User: The target is the bacterial addiction module toxin RelE: MMEIFWTMLASQDRKRIREYIAEQNLMAAIELDERIGYSASSLAGQPYKGRNGRVEGTRELVIHPHFVLVYEVDSQWGKVYILRVLHTAQKWP

The starting design is an 88-residue minibinder: PTEEQERRTWEAFEGAGVSFTGFIYLAMLVAIIPEEAPAEEVAKKIEMARRNMGREDYRRGLEAAIEVAQILGDREAEALVREALRRA

Modelled complex:
């Protein structure tokens, strides 16, 4: 079992997403936030289930409907770092 | 890290003007600072950033990472990042 670390930047991403969605639909924001948390937690037992990331050294786990969890696996120390939570429509490599 | 340290960390990166790709590489670097990672691991993350970021992006990112190390009180990480910036 890998230990899951929410980086400062990913925590801010998650907070901003929750706030943005909640302005339009509070229930949808809660449901998405729970899915983001669950998806990250699942990496403890399945750290490589995401695809290879567009950025070298990272992996990406798609969170429906349109979000991606960018993370790094540090197998030497048994850790998974959640680096960012991004909307799939955002431009990035 | 406290909520205040988190906010200041985000602001340091936003103020640095790094590219979106640079954010990812720097996120990998600063993720290990609070954990008192060995100097070798910090150096490895710095080298990853150097290889994969443009020169200006890299310099700005290192300046932000120094600020983050200071926010978190990590003198060893700060010293390593400052040395990398001198060589940039």
């Amino acid at each position: 079992m890998m230990e899951i670390f929410w980086t400062m930047l990913a925590s801010q991403d998650r907070k901003r997403i929750r706030e943005y969605i909640a302005e339009q639909n509070l229930m949808a924001a809660i449901e998405l936030d729970e899915r983001i948390g669950y998806s990250a937690s699942s990496l403890a037992g399945q750290p490589y289930k995401g695809r290879n990331g567009r950025v070298e050294g990272t992996r990406e786990l798609v969170i429906h409907p349109h979000f991606v969890l960018v993370y790094e696996v540090d197998s030497q120390w048994g850790k998974v770092y959640i680096l960012r939570v991004l909307h799939t429509a955002q431009k990035w490599p | 890290p406290t909520e205040e340290q988190e906010r200041r960390t985000w602001e340091a990166f936003e103020g640095a003007g790094v590219s979106f790709t640079g954010f990812i590489y720097l996120a990998m670097l600063v993720a290990i600072i609070p954990e008192e990672a060995p100097a070798e691991e910090v150096a490895k993350k710095i080298e990853m950033a150097r290889r994969n970021m443009g020169r200006e992006d890299y310099r700005r990112g290192l300046e932000a990472a120094i600020e983050v190390a200071q926010i978190l009180g990590d003198r060893e990480a700060e010293a390593l990042v400052r040395e990398a910036l001198r060589r940039a």

Where does it sit on the target?

Reply: Binder helix 1 lies against a RelE helix bearing Met8, Leu9, Gln12 and Arg16. Helix 2 crosses the target's strands at Tyr81, Leu83 and Arg84 and reaches its loops at Val55 and Pro93. Binder Glu35 and Lys45 form salt bridges with target Lys79 and Glu72, respectively. All structures and effects here are computed from models of the interface, not measured.

User: What does A27I/E41H do?

Reply: Predicted binding is improved, and this variant becomes the template, the design that further edits build on. In helix 2, binder Ala27 touches only target Leu83, whereas isoleucine also reaches Leu9 and Arg84, probably filling space between RelE's helix and sheet. In helix 3, binder Glu41 only grazes target Gln76, while histidine hydrogen-bonds to Asp74 and rests against Trp77.

Binder Lys44 and Lys45 also gain salt bridges to target Asp74, and binder Glu40 a hydrogen bond to target Gln76. Either edit could be responsible for the improvement.

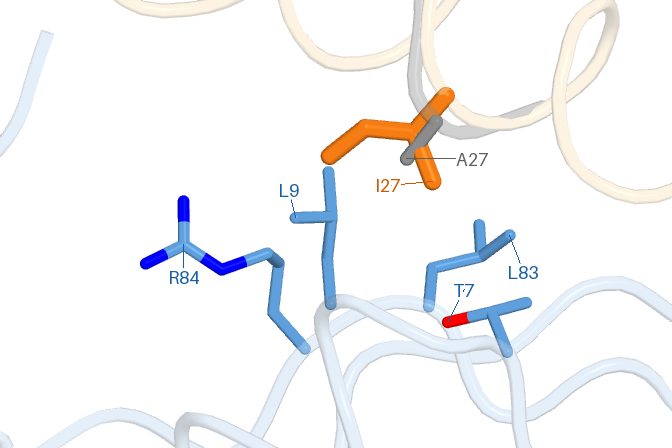
A27I beside target Thr7, Leu9, Leu83 and Arg84, with the old side chain gray, the new one orange and target residues blue. Dashes in these pictures mark polar contacts in a single prediction; the description keeps to bonds found in a majority of the models.

User: What about M48R in helix 3?

Reply: M48R is predicted to bind more weakly, so the template keeps methionine. Binder Met48 hardly meets target Glu72, and arginine forms a salt bridge with it. However, binder Lys44 trades its salt bridge with target Asp74 for a hydrogen bond to Gln76. Another positive charge may disturb a patch already served by lysines.

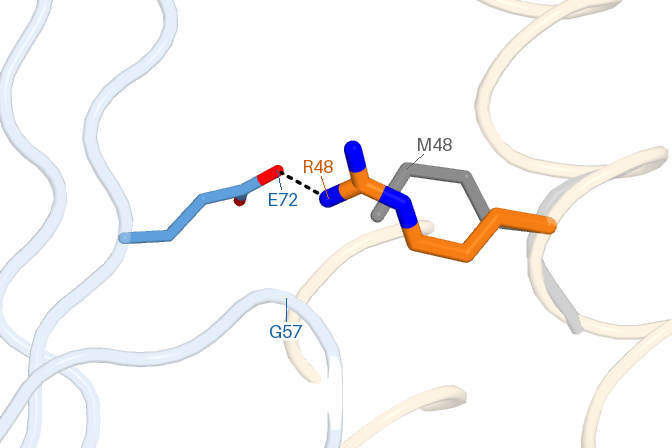
M48R with target Gly57 and Glu72.

User: How does I32M/E35W fare?

Reply: The pair is predicted to be very damaging and is dropped. In the template, binder Ile32 in helix 2 leans on target Tyr81. Binder Glu35, in the following loop, contacts target Phe5, hydrogen-bonds to Tyr81 and pairs with Lys79. The variant cannot be placed reliably, so its contacts are unknown. Exchanging the carboxylate for a bulky ring is one plausible cause.

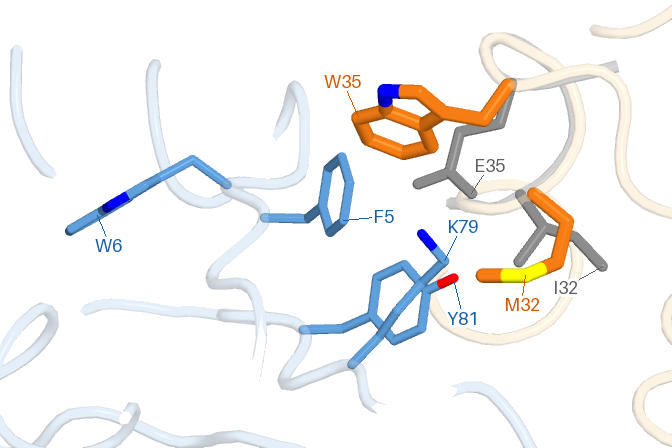
E35W and I32M near target Phe5, Trp6, Lys79 and Tyr81.

User: And W10I/I32V?

Reply: Predicted binding is greatly improved, and both edits enter the template. In helix 1, binder Trp10 contacts target Leu9 in the preceding template, while isoleucine contacts Gln12. The shorter binder Val32 only brushes target Tyr81.

Elsewhere, binder Glu14 gains a salt bridge to target Arg16, and binder Ala31 and Glu35 settle against target Phe5 and Lys79, respectively. Smaller side chains may let their neighbors seat better, though neither edit is tested alone.

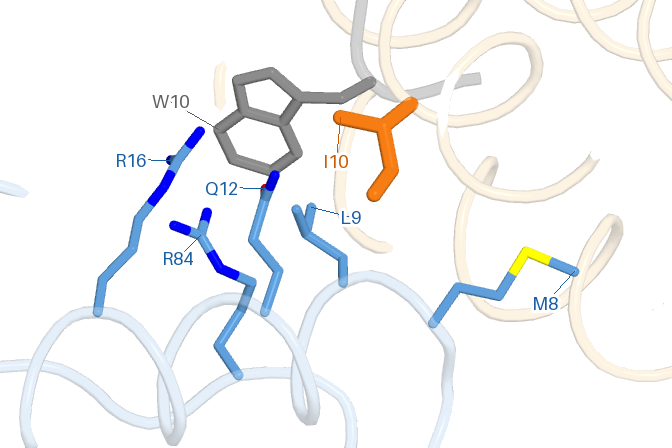
W10I among target Met8, Leu9, Gln12, Arg16 and Arg84.

User: What happens with F20L/E35L?

Reply: This combination is computed to be strongly unfavorable, and the template stands. Binder Phe20, in helix 2, lies against target Trp92 and Pro93, but leucine keeps only Pro93. Binder Leu35 still touches target Phe5 and Tyr81, yet cannot supply the salt bridge to Lys79 or the hydrogen bond to Tyr81. Lost aromatic packing and lost polar pairing could both contribute.

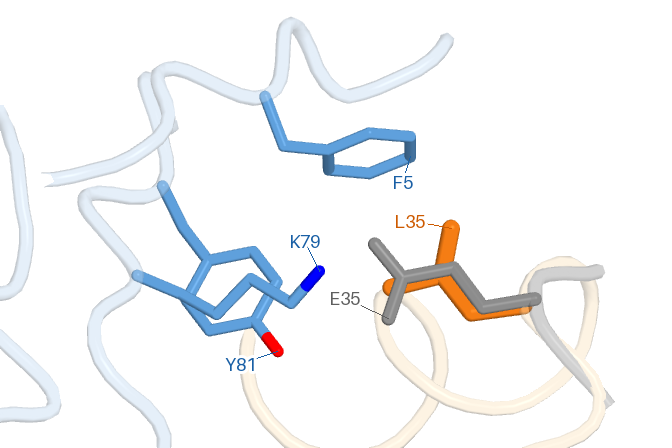
E35L with target Phe5, Lys79 and Tyr81.

User: What is the effect of H41W/K45Y?

Reply: Predicted binding is sharply reduced, so neither edit is kept. Binder Trp41 retains a hydrogen bond to target Asp74 but packs against Asp74 and Tyr81 instead of Trp77. Binder Tyr45 hydrogen-bonds to target Glu72, replacing lysine's salt bridges to both Glu72 and Asp74.

New salt bridges from binder Lys44 and Arg51 to target Glu72 and Glu56 do not compensate. Large neutral rings seem a poor match for this acidic patch.

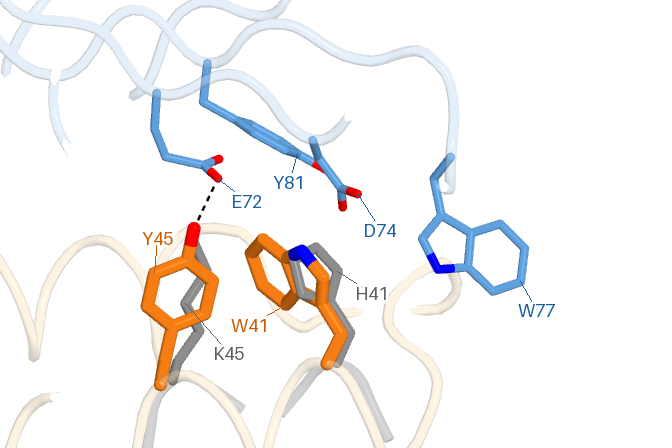
H41W and K45Y near target Glu72, Asp74, Trp77 and Tyr81, with the old binder laid onto the new pose.

User: What about E35F alone?

Reply: E35F reduces predicted binding and is set aside. Phenylalanine keeps the contact with target Phe5 but loses those that binder Glu35 makes with target Lys79 and Tyr81. Binder Ala31 also leaves target Phe5. This single edit suggests that glutamate's charge and hydrogen bonding matter more here than added hydrophobic surface, consistent with the tryptophan and leucine variants.

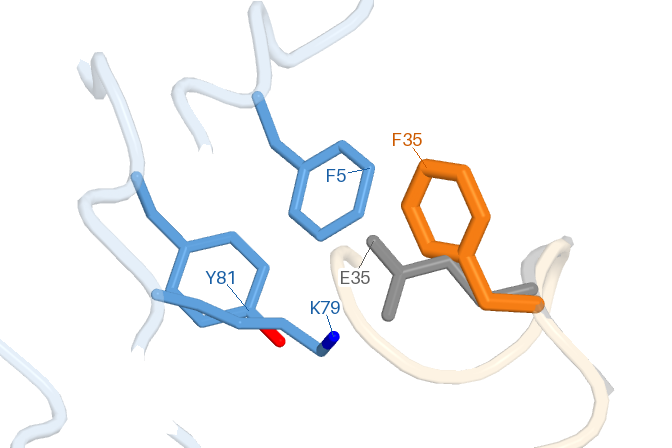
E35F beside target Phe5, Lys79 and Tyr81.

User: How does F23W/K44N compare?

Reply: It is predicted to bind much more weakly than the template, which stays as it is. Binder position 23, in helix 2, touches target Leu9 with either ring. Binder Asn44 hydrogen-bonds to target Gln76 in place of lysine's salt bridge to Asp74. The lost charge pair is the visible difference, but tryptophan's bulk may also cost something.

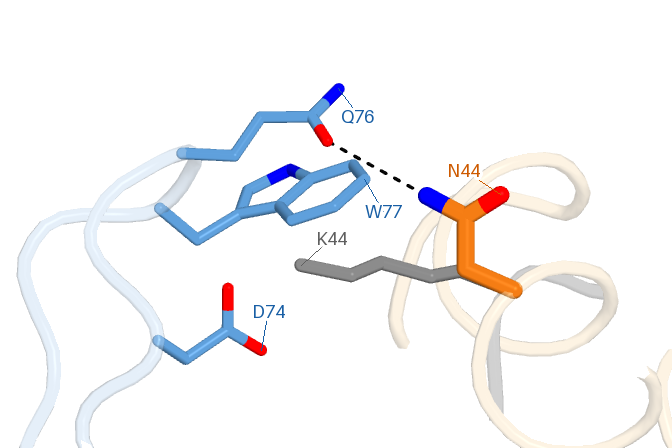
K44N with target Asp74, Gln76 and Trp77.

User: What does T21F do in helix 2?

Reply: T21F is computed to be unfavorable and is not carried forward. Binder Thr21 only skims target Val55 and Pro93, and phenylalanine packs against both. Farther along the helix, however, binder Ala31 loses target Phe5, so the local gain may shift how the helix sits.

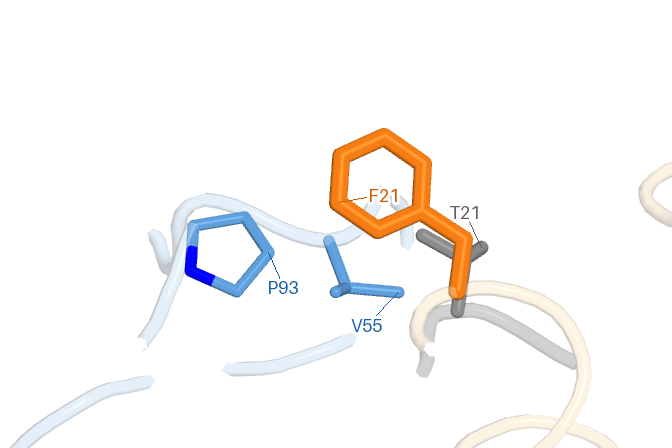
T21F beside target Val55 and Pro93.

User: And T21V?

Reply: Predicted binding is reduced here too, so threonine stays. Valine also packs against target Val55 and Pro93, while binder Ala31 loses target Phe5 and binder Glu40 loses its hydrogen bond to target Gln76. Valine is about threonine's size, so bulk alone cannot explain both variants. The hydroxyl may be useful, although the contacts do not show how.

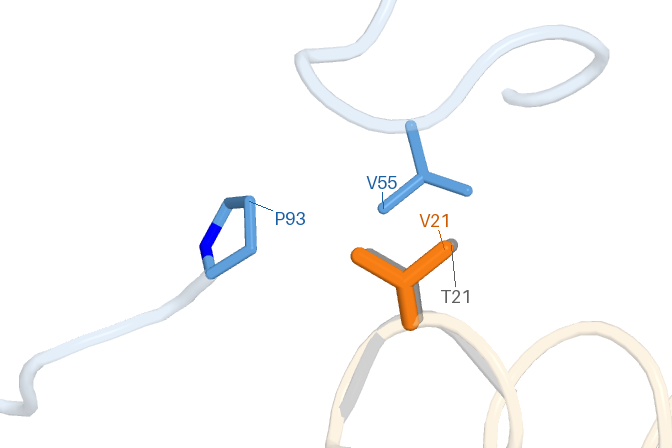
T21V beside target Val55 and Pro93.

User: What comes of F23L?

Reply: F23L is predicted to be advantageous and joins the template. Leucine touches target Leu9 just as phenylalanine does. Binder Ile24 gains contact with target Arg84, while binder Glu35 loses its packing against target Lys79. A smaller hydrophobic residue may help helix 2 settle, but the contacts offer only a partial explanation.

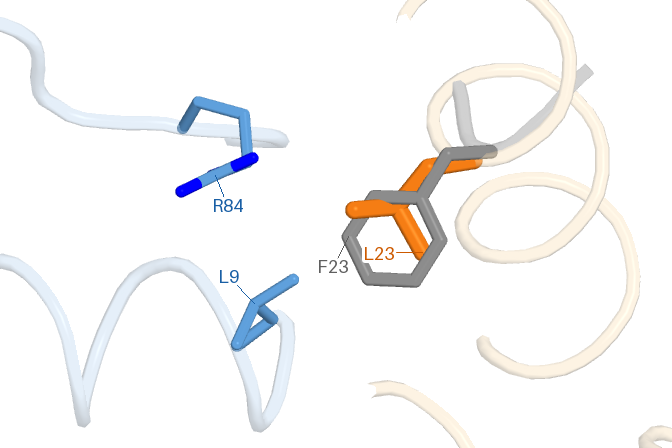
F23L with target Leu9 and Arg84.

User: What about F13S/E14F in helix 1?

Reply: Predicted binding is greatly reduced, and the pair is dropped. Binder Phe13 rests on target Leu9, whereas serine makes no consistent contact. Binder Phe14 now reaches that leucine but gives up glutamate's salt bridge to target Arg16. Binder Pro1 and Ile24 also lose target Met8 and Arg84, respectively. Moving the ring one position along apparently cannot make up for these losses.

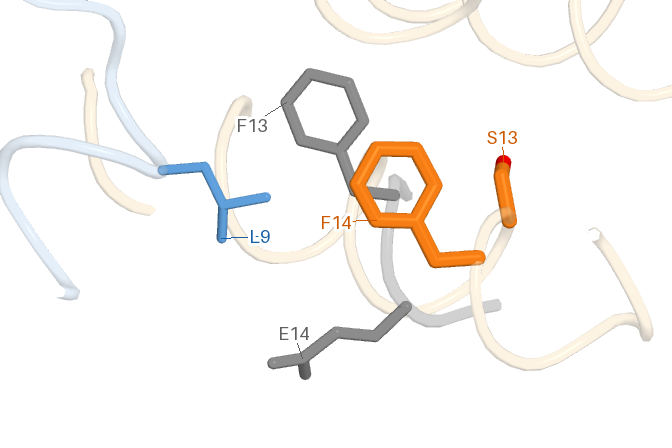
E14F and F13S near target Leu9, with the old binder laid onto the new pose.

User: How does I27K/K44R turn out?

Reply: It is predicted to be highly damaging, so the template is retained. Binder Ile27 nestles among target Thr7, Leu9, Leu83 and Arg84, and binder Lys44 pairs with target Asp74 while lying against Trp77. No dependable arrangement emerges for the variant. Burying a lysine in a largely hydrophobic spot beside an arginine is probably costly, though K44R may share the blame.

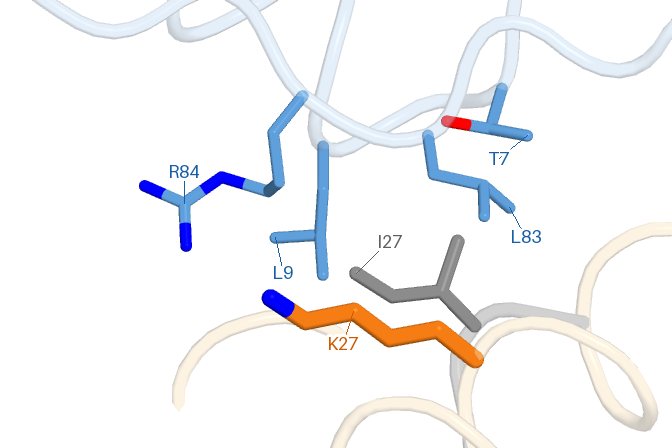
I27K among target Thr7, Leu9, Leu83 and Arg84.

User: And F13Q?

Reply: This variant is predicted to bind more tightly and becomes the template. Glutamine preserves phenylalanine's contact with target Leu9. Binder Glu14 gains contact with the same leucine, while binder Leu23 loses it. Position 13 evidently needs no aromatic ring: glutamine's methylenes may provide enough packing while its amide stays hydrated.

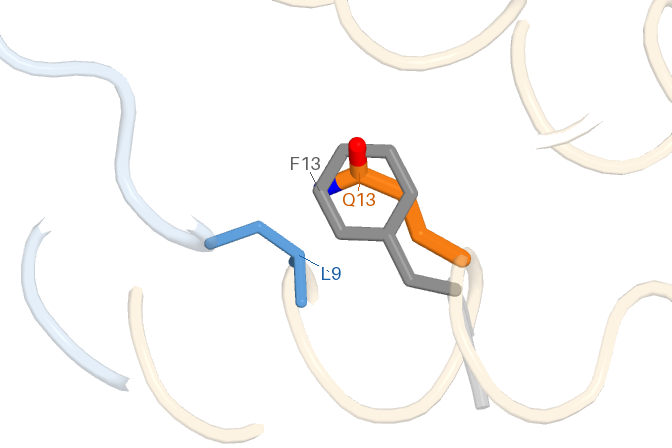
F13Q beside target Leu9.

User: What does Y25I/E40D do?

Reply: The two edits are computed to be very unfavorable together, and neither is adopted. Binder Tyr25, in helix 2, lies on target Val55 and hydrogen-bonds to the Glu56 backbone. Binder Glu40, in helix 3, hydrogen-bonds to target Gln76 and touches Trp77. The variant's placement is uncertain, but isoleucine lacks tyrosine's hydroxyl and aspartate has a shorter reach, so either could break an anchor.

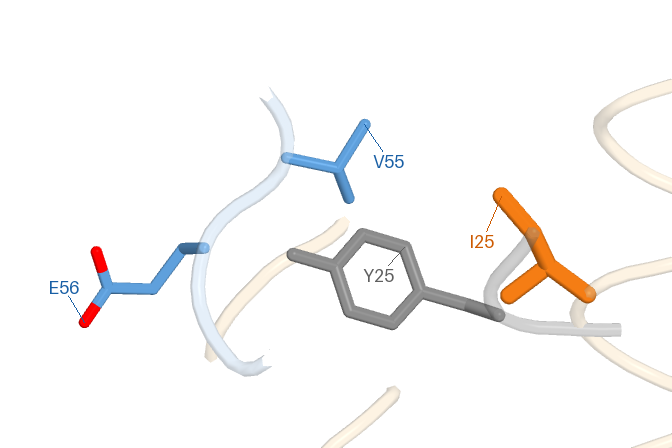
Y25I near target Val55 and Glu56, with the variant laid onto the earlier design's pose.

User: What about I10T/K44M?

Reply: Predicted binding is much reduced, leaving the template in place. Binder Ile10 contacts target Met8, Leu9 and Gln12, and threonine offers less hydrophobic surface. Methionine resembles binder Lys44 in shape but has no charge for target Asp74. With no trustworthy model of the complex, both explanations remain inferences.

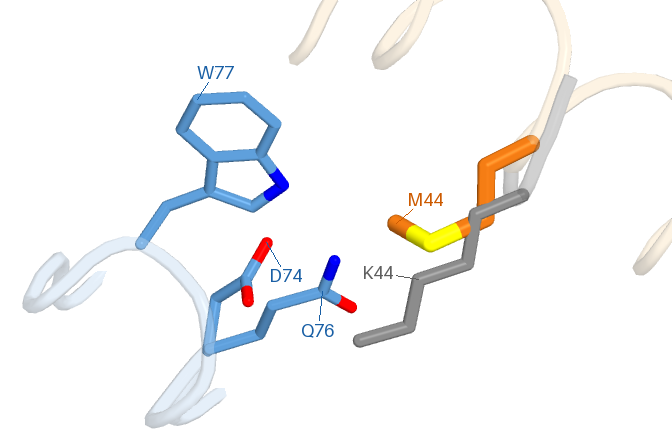
K44M with target Asp74, Gln76 and Trp77.

User: How does K45T fare by itself?

Reply: K45T is predicted to be severely damaging, so lysine stays. Binder Lys45 bridges target Glu72 and Asp74, and the threonine variant has no well-defined position on RelE. A short neutral side chain cannot form those salt bridges, and this isolated edit suggests that they help locate the binder.

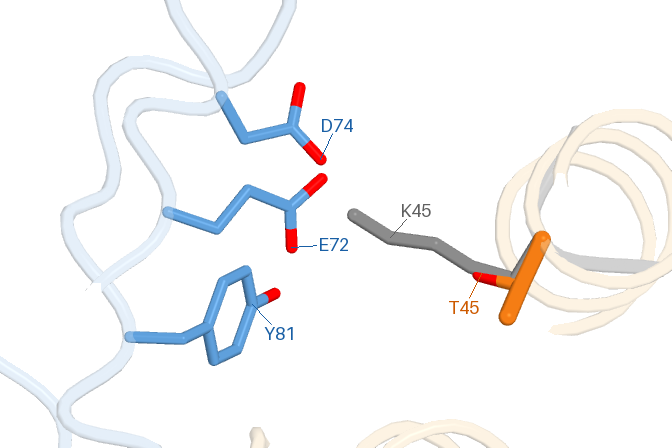
K45T near target Glu72, Asp74 and Tyr81, with the variant laid onto the earlier design's pose.

User: And H41I/K44L?

Reply: It is predicted to bind far more weakly and is not kept. Binder His41 and Lys44 both touch target Trp77 and engage Asp74, through a hydrogen bond and a salt bridge, respectively. The new contacts cannot be assigned with confidence, but aliphatic side chains can supply neither polar interaction, which plausibly explains the loss.

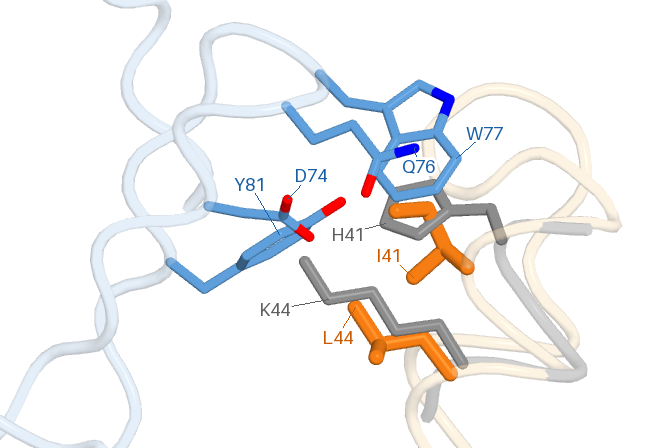
H41I and K44L near target Asp74, Gln76, Trp77 and Tyr81, with the variant laid onto the earlier design's pose.

User: Which design is best overall?

Reply: The template carrying W10I/F13Q/F23L/A27I/I32V/E41H is predicted to bind far more tightly than the start, with a confidently modelled interface.

Its sequence is: PTEEQERRTIEAQEGAGVSFTGLIYLIMLVAVIPEEAPAEHVAKKIEMARRNMGREDYRRGLEAAIEVAQILGDREAEALVREALRRA

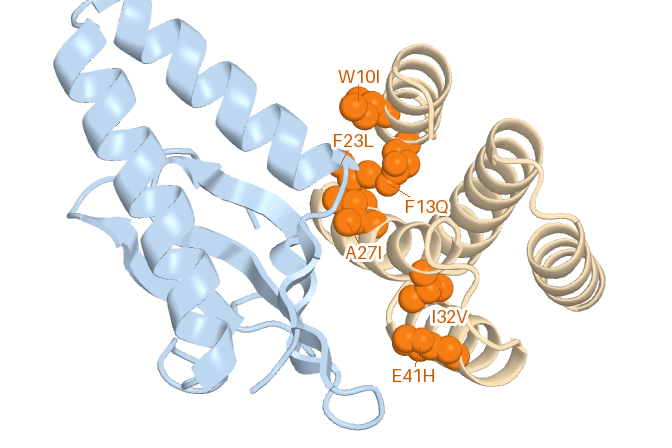
The whole final complex, with the target pale blue, the binder pale orange and side chains that differ from the start as orange spheres.

User: What does RelE want from a binder?

Reply: The predictions favor a closely fitted hydrophobic center flanked by specific polar contacts. In the center, they favor binder Ile27 between target Leu9 and Leu83, with moderately sized Ile10, Gln13, Leu23 and Val32 around it on the binder. Binder Phe20 and Tyr25 cover the target loops at Trp92 and Val55. Among these, only positions 13 and 23 are tested singly.

On the flanks, they favor binder Lys45 facing target Glu72 and Asp74, binder His41 and Lys44 facing target Asp74 and Trp77, and binder Glu35 facing target Lys79 and Tyr81. Binder Glu14 and Glu40 add links to target Arg16 and Gln76.

They disfavor neutral replacements at binder positions 35 and 45, arginine at 48, and phenylalanine or valine at 21. Paired edits also caution against placing a charge at 27 or removing one at 44. An added contact is best judged alongside what the rest of the interface gives up.